Fitting a nanobody to an ABC transporter permease

The site on this ABC transporter permease poses a problem of mixed chemistry. Its strands and loops set hydrophobic side chains among charged ones, so a binder has to cover the greasy parts while compensating any polar group it takes out of water.

Target sequence: MPRTLADIKRALDSNLGKRLMLKANGGRRKTIERSGVLAETYPSVFVIELDQEENAFERVSYSYADILTETVQITFYEDTSGSIALS

Starting nanobody: EVQLQASGGGLVQAGGSLRLSCAASRSISSLFYMGWYRQAPGKQRELVASIIRSGRTMYPDSVKGRFAISRDNAENTVYLQMNSLKPEDTAVYYCNTYLSGGEDFWGQGTQVTVSS

Backbone model:
Amino acid sequence: MPRTLADIKRALDSNLGKRLMLKANGGRRKTIERSGVLAETYPSVFVIELDQEENAFERVSYSYADILTETVQITFYEDTSGSIALS
Amino acid sequence: EVQLQASGGGLVQAGGSLRLSCAASRSISSLFYMGWYRQAPGKQRELVASIIRSGRTMYPDSVKGRFAISRDNAENTVYLQMNSLKPEDTAVYYCNTYLSGGEDFWGQGTQVTVSS
């Protein structure tokens, strides 16, 4: 089944507040891999609060199109057999 | 390693309230994430509340406005306040945390039963 932006948003809405692994293309130099929590979903973007190695808070946001194009890949930790492969 | 102990479950009538507690073996101020999950017989485990170190709380639509997660660093405990309970909230409730980049840790469950 082809994935749509609506399907991706629905899947993320269902996983609000869950732990995830973020894999994002950091440009020509390297891929960024970070863990965090899905903190917010909006009509066109979602927000991740990244796990902190220090006492700082770091938030990143992406569009649902970034998942569709595989610029950003999201894997939820707890859903191993029914994992949402958003890449 | 983190040990978690969930407690406070019981039998309550529909429309009632209940507060669950999750005590942690290490300081909760050092934990990035604490979550409450529930599992009813024959169903998948589902998240019902989470809180992160920044203080942000997150809830699925099924419980939003009825459940509230909070933490008490002095008592080293995370709470789940459940209001306006419905029979469909009947489940075993578990608390969960994880260490950055590491494993999940789960408490033993506490049974919540909501009668009509």
């Amino acid at each position: 089944m082809p994935r749509t932006l609506a399907d991706i948003k629905r899947a993320l809405d269902s996983n609000l507040g869950k732990r995830l692994m973020l894999k994002a293309n950091g440009g020509r130099r390297k891929t960024i891999e970070r863990s965090g929590v899905l903190a917010e979903t909006y009509p066109s973007v979602f927000v991740i609060e990244l796990d902190q190695e220090e006492n700082a808070f770091e938030r990143v946001s992406y569009s649902y199109a970034d998942i569709l194009t595989e610029t950003v890949q999201i894997t939820f930790y707890e859903d191993t057999s029914g994992s949402i492969a958003l890449s | 390693e983190v040990q978690l102990q969930a407690s406070g479950g019981g039998l309550v009538q529909a429309g009632g309230s209940l507060r669950l507690s999750c005590a942690a073996s290490r300081s909760i101020s050092s934990l990035f994430y604490m979550g409450w999950y529930r599992q009813a017989p024959g169903k998948q485990r589902e998240l019902v509340a989470s809180i992160i170190r920044s203080g942000r709380t997150m809830y699925p639509d099924s419980v939003k406005g009825r459940f509230a997660i909070s933490r008490d660093n002095a008592e080293n405990t995370v709470y789940l306040q459940m209001n306006s309970l419905k029979p469909e909230d009947t489940a075993v409730y578990y608390c969960n945390t994880y260490l950055s980049g590491g494993e999940d840790f789960w408490g033993q469950g506490t049974q919540v039963t909501v009668s009509s």

Residues are numbered sequentially along each chain, not by an antibody scheme. All the structures and outcomes here are computed predictions about the interface, and none is measured.

Round 1. Against the starting design, p.Arg53Ile + p.Ser54His is predicted to bind more weakly. In the binder's CDR2 loop, Ser54 hydrogen-bonds to target Glu49 and rests on target Phe57, while Arg53 only grazes the surface. Histidine may be too bulky to replace that serine, but the variant cannot be placed reliably, so the cause is uncertain.

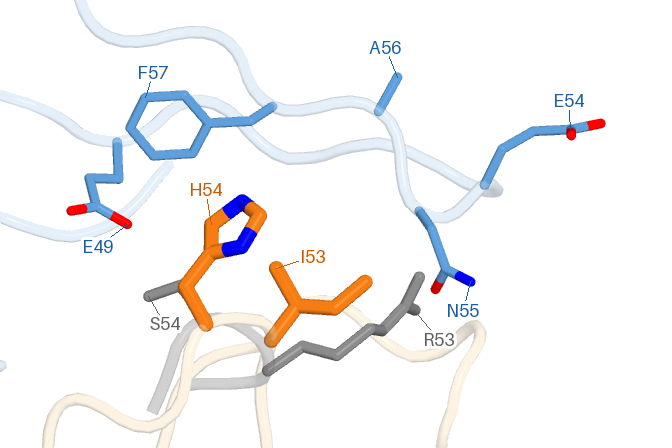
The p.Arg53Ile + p.Ser54His edits near target Glu49, Asn55 and Phe57, with old side chains gray, new ones orange and target residues blue. Throughout, dashed lines are the polar contacts of just the one model drawn; a bond that most other predictions lack is treated as absent in the text.

Round 2. With p.Arg56Thr + p.Gly102Asp built in, the target is expected to find the binder a looser partner. Arg56 in CDR2 forms salt bridges with target Glu40 and Glu49, and the backbone of Gly102 in CDR3 hydrogen-bonds to target Arg19. The new contacts are unresolved, though neutral threonine cannot supply those salt bridges.

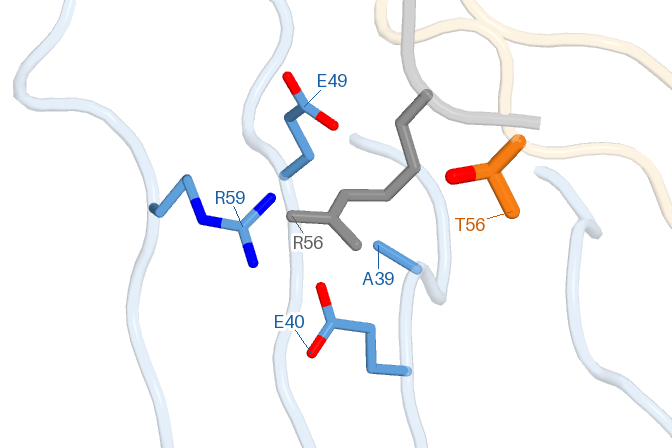
The p.Arg56Thr edit beside target Ala39, Glu40, Glu49 and Arg59.

Round 3. The prediction labels p.Ser50Arg + p.Arg53Met + p.Gly102Gln affinity-reducing. Ser50 in CDR2 hydrogen-bonds to the backbone of target Gly17, a close approach that may leave no room for arginine. With three edits and no trustworthy pose, that remains a guess.

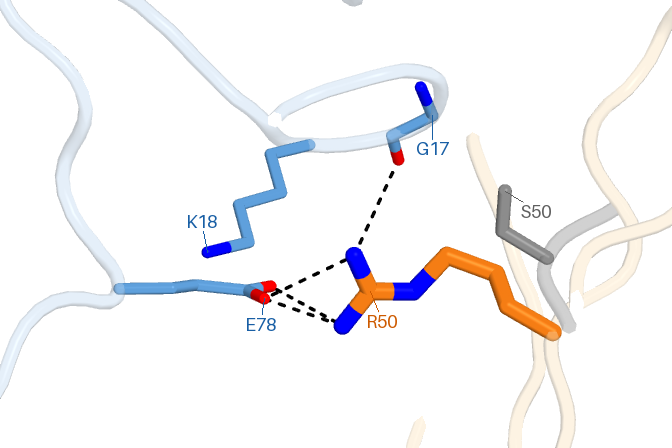
The p.Ser50Arg edit with target Gly17, Lys18 and Glu78.

Round 4. For p.Ser50Asp + p.Arg56Leu + p.Ser100Asp, the model reports impaired binding. It finds no dependable arrangement for the complex. The edits remove the binder's Arg56 salt bridges and put acids near the target's Gly17 backbone and Asp51, which plausibly suits this already acidic surface poorly. The starting design stays in place.

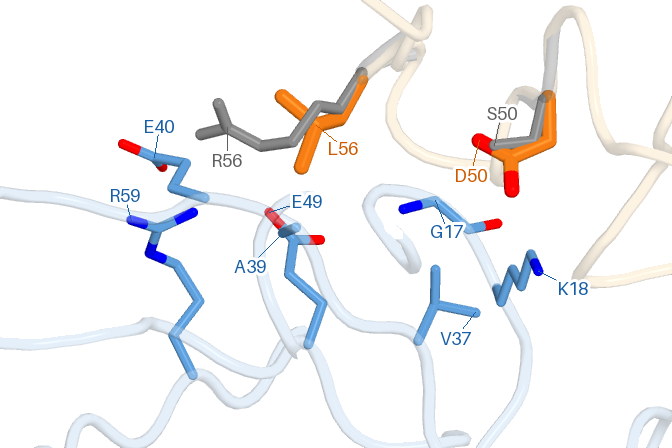
The p.Ser50Asp + p.Arg56Leu edits, laid onto the earlier design's pose, near target Gly17, Glu40 and Glu49.

Round 5. The p.Tyr33Trp + p.Met58Tyr variant is predicted to bind more tightly and becomes the best design so far. In CDR1, Trp33 keeps tyrosine's contact with target Val37, adds packing against target Arg19 and hydrogen-bonds to the target's Gly17 backbone. In CDR2, Tyr58 covers target Gly17 and Ala39 as methionine does, trades target Val37 for Leu16, and hydrogen-bonds to the Ala39 backbone. Both new rings combine a broad face with a polar group, which may outweigh the packing lost at binder Leu47 and Ile52.

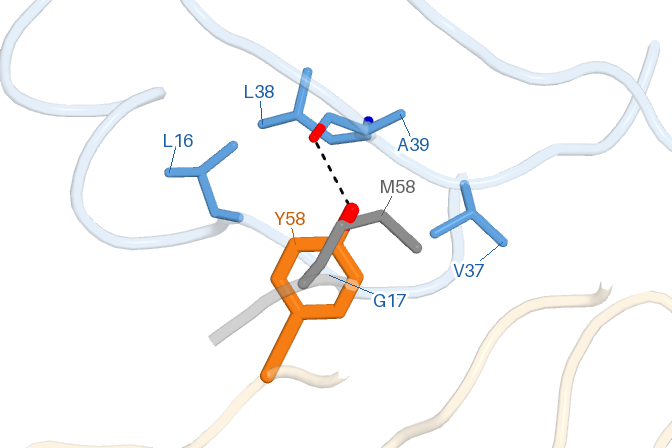
The p.Met58Tyr edit among target Leu16, Gly17, Val37 and Ala39.

Round 6. Against the best design so far, p.Ile52Leu + p.Tyr98Phe is computed to bind more strongly, and both edits carry forward. Leu52 in CDR2 keeps isoleucine's contact with target Val37. In CDR3, Phe98 gives up tyrosine's hydrogen bond to target Asp51 and lies against target Arg19, Ser35 and Val37. The binder shifts, and its Arg53 gains a hydrogen bond to the target's Ala56 backbone. Without a hydroxyl, the ring may settle more easily onto nonpolar surface, though either edit could be responsible.

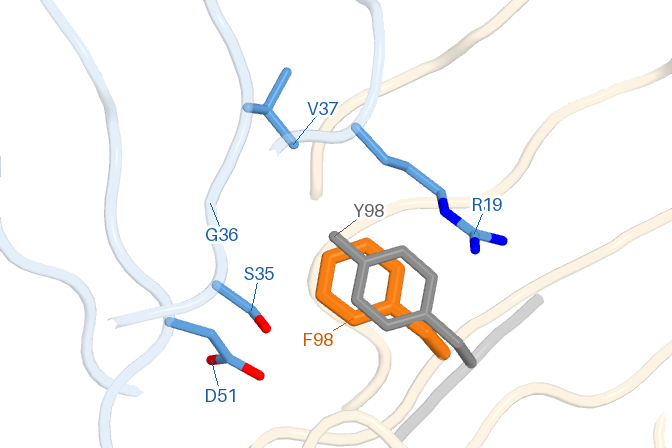
The p.Tyr98Phe edit with target Arg19, Ser35, Val37 and Asp51.

Round 7. Given p.Trp33Leu + p.Leu52Met, the binder is expected to be a far looser partner. No reliable pose emerges. Leucine cannot make tryptophan's hydrogen bond to target Gly17 and offers less surface to target Arg19 and Val37, while a flexible methionine at binder position 52 may add to the cost.

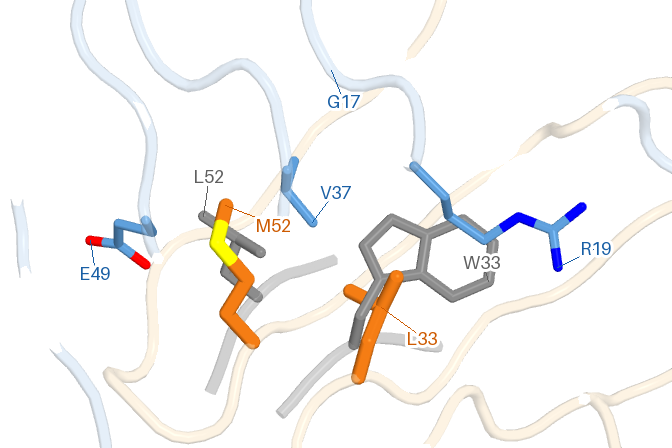
The p.Trp33Leu + p.Leu52Met edits near target Gly17, Arg19 and Val37.

Round 8. The computed verdict on p.Leu52Ile + p.Arg56Pro is affinity-reducing. Ile52 touches target Val37 and Glu49, and binder Ser54 regains its original contacts, but Pro56 has no lasting hold on the target. Losing arginine's salt bridge to target Glu40 is a likely cause, and proline may also strain the loop.

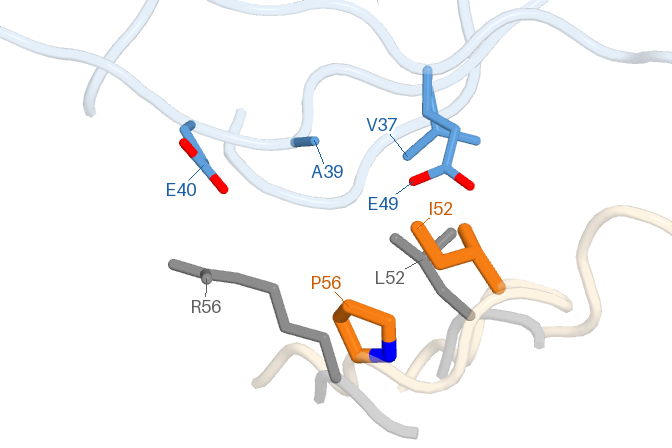
The p.Leu52Ile + p.Arg56Pro edits beside target Val37, Glu40 and Glu49.

Round 9. Modelling p.Ser29Gly + p.Ser30Gly + p.Asp104Glu gives impaired binding. The CDR1 serines only brush target Asn55, and the glycines make no stable contact. In CDR3, Glu104 preserves the salt bridge to target Arg19, yet binder Arg53 loses its bond to target Ala56 and binder Ser100 leaves target Asp51. A floppier loop or a longer acid could be disturbing the fit.

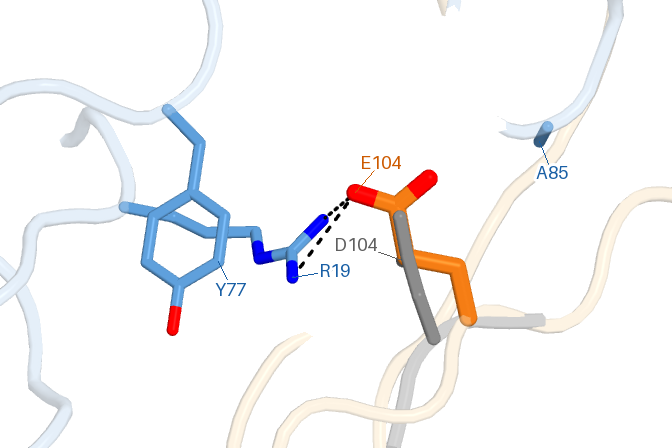
The p.Asp104Glu edit with target Arg19, Tyr77 and Ala85.

Round 10. The modelled complex with p.Phe98Tyr + p.Asp104Glu holds less tightly than that of the best design so far. Glu104 again pairs with target Arg19. Tyr98 also stays on that arginine but exchanges target Ser35 and Val37 for Asp51, hinting that the hydroxyl draws the ring away from useful packing. The two effects cannot be separated here.

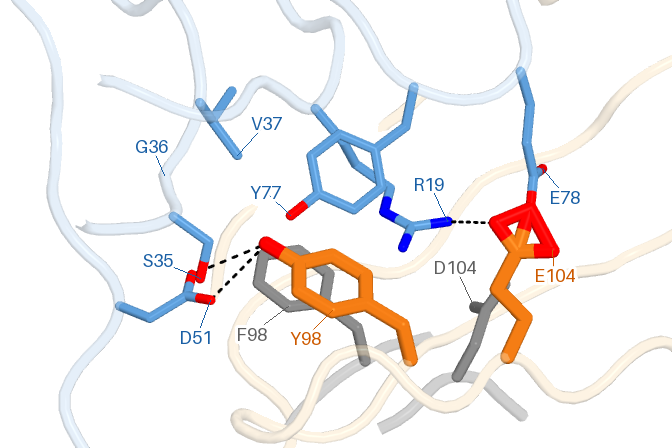
The p.Phe98Tyr + p.Asp104Glu edits near target Arg19, Ser35, Val37 and Asp51.

Round 11. Compared with the best design so far, p.Asp104Thr is a weaker predicted binder. Threonine loses the salt bridge to target Arg19 and finds no steady replacement, while packing by binder Leu47 and Ser100 also slips. Since this edit comes alone, it is good evidence that the position favors a negative charge.

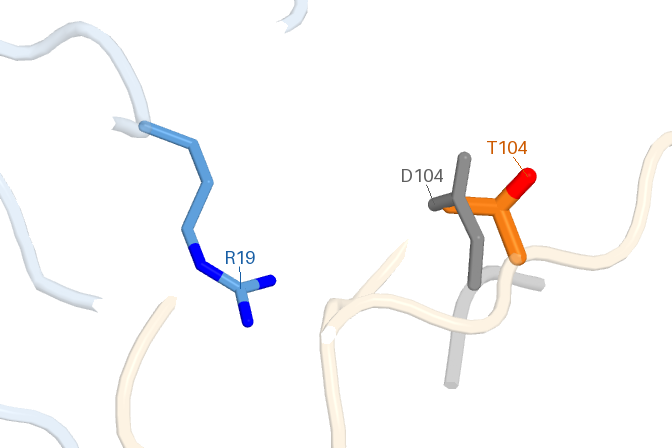
The p.Asp104Thr edit beside target Arg19.

Round 12. If p.Ser30Asn + p.Arg53Ser goes in, the target is predicted to find a looser partner. Binder position 30 skims target Asn55 either way. Arg53, however, leans on Asn55 and bonds to the target's Ala56 backbone, whereas Ser53 just reaches target Phe57. The shorter reach probably costs more than binder Asp104 gains from a new hydrogen bond to target Tyr77.

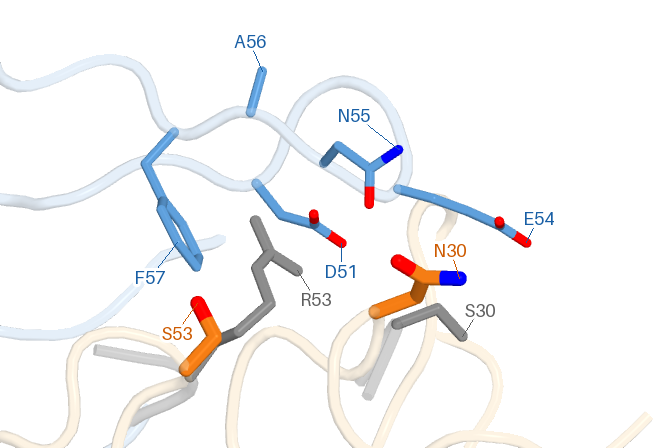
The p.Ser30Asn + p.Arg53Ser edits with target Asn55, Ala56 and Phe57.

Round 13. The prediction marks p.Phe32Leu as affinity-enhancing, and it joins the best design so far. In CDR1, leucine retains contact with target Val37, Glu49 and Asp51 and swaps target Phe57 for Leu50. Farther off, binder Asp104 and Trp106 both engage target Tyr77. The smaller hydrophobic side chain may let the whole face seat more comfortably.

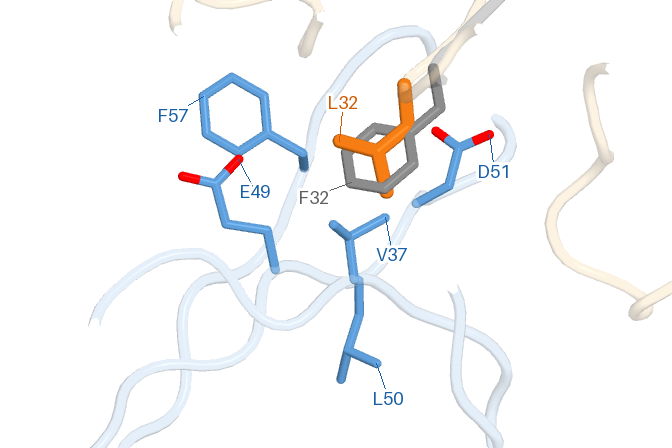
The p.Phe32Leu edit among target Val37, Glu49, Leu50, Asp51 and Phe57.

Round 14. For p.Ser30Gln + p.Ser100Lys, the model returns essentially unaltered binding, and neither edit is kept. Gln30 loses serine's faint contacts. Lys100 in CDR3 stays against target Asp51, adds a hydrogen bond to it through its own backbone and reaches target Glu53. The contacts do not explain why this brings no gain.

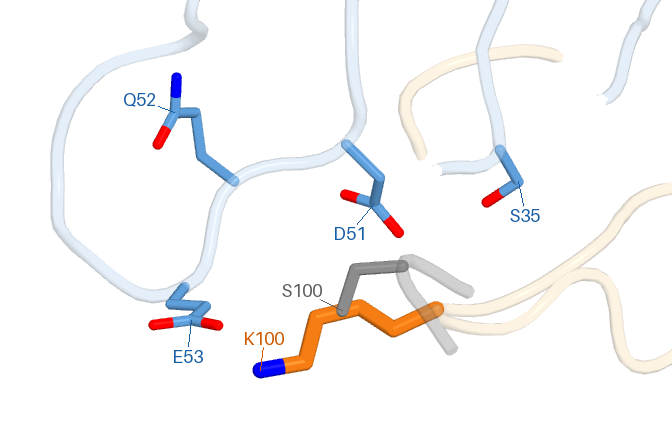
The p.Ser100Lys edit near target Asp51, Gln52 and Glu53.

Round 15. The p.Ser54Val + p.Gly101Arg + p.Gly102Asp variant is computed to bind more tightly than the best design so far and replaces it. Where Gly101 in CDR3 hardly meets target Ser35, Arg101 bonds to it through its own backbone, lies against target Met21 and forms a salt bridge with target Glu33. Val54 and Asp102 make no persistent target contact. Arginine's long stem and charged tip seem the likeliest source of the gain, although that edit is not tested alone.

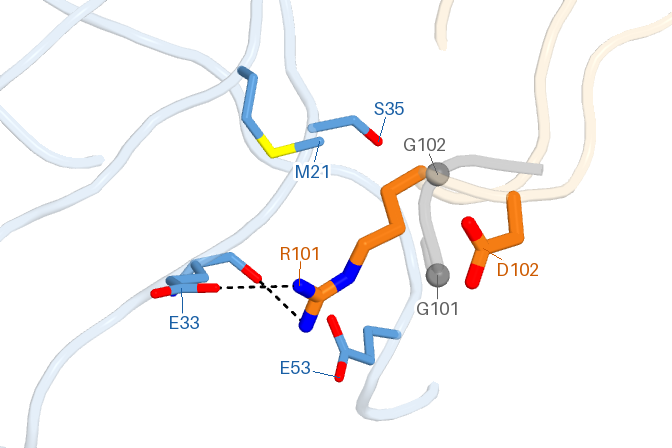
The p.Gly101Arg + p.Gly102Asp edits with target Met21, Glu33 and Ser35.

Round 16. Next to the best design so far, p.Ser30Gly + p.Tyr58Leu is far weaker in predicted binding. Binder position 30 is marginal before and after. Leu58 still touches target Leu16 and Gly17 but loses both the packing and the backbone hydrogen bond at target Ala39, suggesting that hydrophobicity alone does not replace tyrosine's reach and hydroxyl.

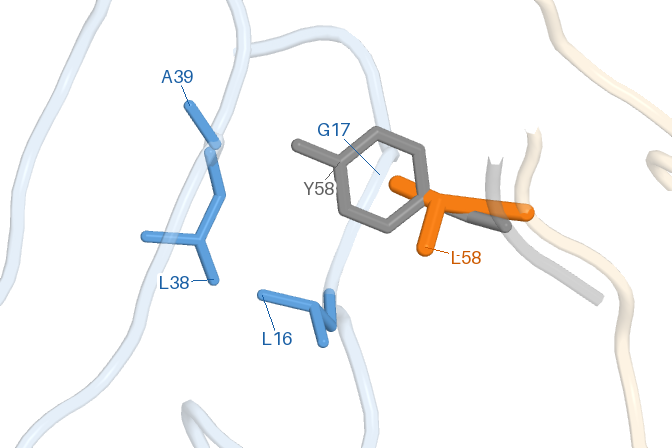
The p.Tyr58Leu edit beside target Leu16, Gly17 and Ala39.

Round 17. Carrying p.Asn96Arg + p.Phe98Tyr + p.Arg101Tyr, the binder is expected to be a much looser partner. Its placement is too uncertain to show new contacts. Asn96 in CDR3 hydrogen-bonds to target Arg19, so an arginine there may be repelled. Tyr101 cannot form the salt bridge to target Glu33, and Tyr98 restores a hydroxyl that may disturb packing.

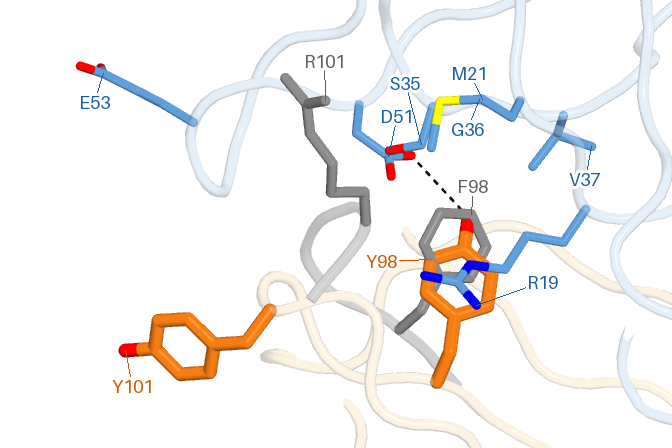
The p.Phe98Tyr + p.Arg101Tyr edits near target Arg19, Met21, Ser35 and Val37.

Round 18. The model classes p.Arg53Ser + p.Phe98Arg + p.Arg101Pro as strongly affinity-reducing. Without a credible pose, only the old contacts offer clues. The edits shorten a side chain resting on target Phe57, put a positive charge where a ring meets target Arg19 and Val37, and remove the partner of target Glu33. Any of these could contribute.

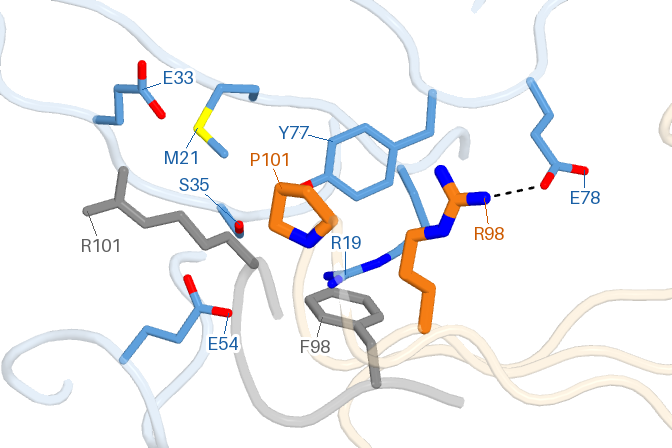
The p.Phe98Arg + p.Arg101Pro edits with target Arg19, Met21, Glu33 and Ser35.

The best design overall comes from round 15 and is predicted to bind far better than the start, with a confidently modelled interface. It carries p.Phe32Leu + p.Tyr33Trp + p.Ile52Leu + p.Ser54Val + p.Met58Tyr + p.Tyr98Phe + p.Gly101Arg + p.Gly102Asp.

Final sequence: EVQLQASGGGLVQAGGSLRLSCAASRSISSLLWMGWYRQAPGKQRELVASILRVGRTYYPDSVKGRFAISRDNAENTVYLQMNSLKPEDTAVYYCNTFLSRDEDFWGQGTQVTVSS

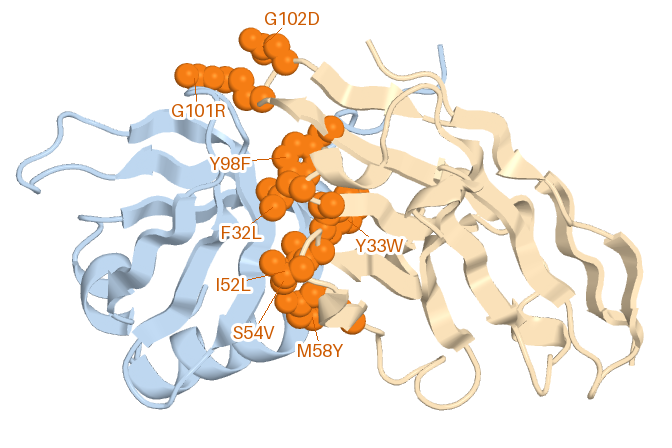
The whole final complex, with the target pale blue, the binder pale orange and side chains that differ from the start as orange spheres.

So what does this target want? The predictions favor a hydrophobic cluster around target Val37, built from binder Leu32, Trp33, Leu52 and Phe98. Beside it, they favor hydrogen bonds to the target's backbone, from binder Trp33 and Ser50 to target Gly17 and from binder Tyr58 to target Ala39. Matched charges complete the face, with binder Asp104 at target Arg19, binder Arg101 at target Glu33 and binder Arg56 against target Glu40, while binder Arg53 reaches the target loop around Phe57.

The predictions disfavor losing the acid at binder position 104. From combined edits, they also caution against glutamate there, leucine in place of the rings at 33 and 58, charge at 50, arginine at 96, tyrosine or arginine at 98, and giving up the arginines at 53, 56 and 101.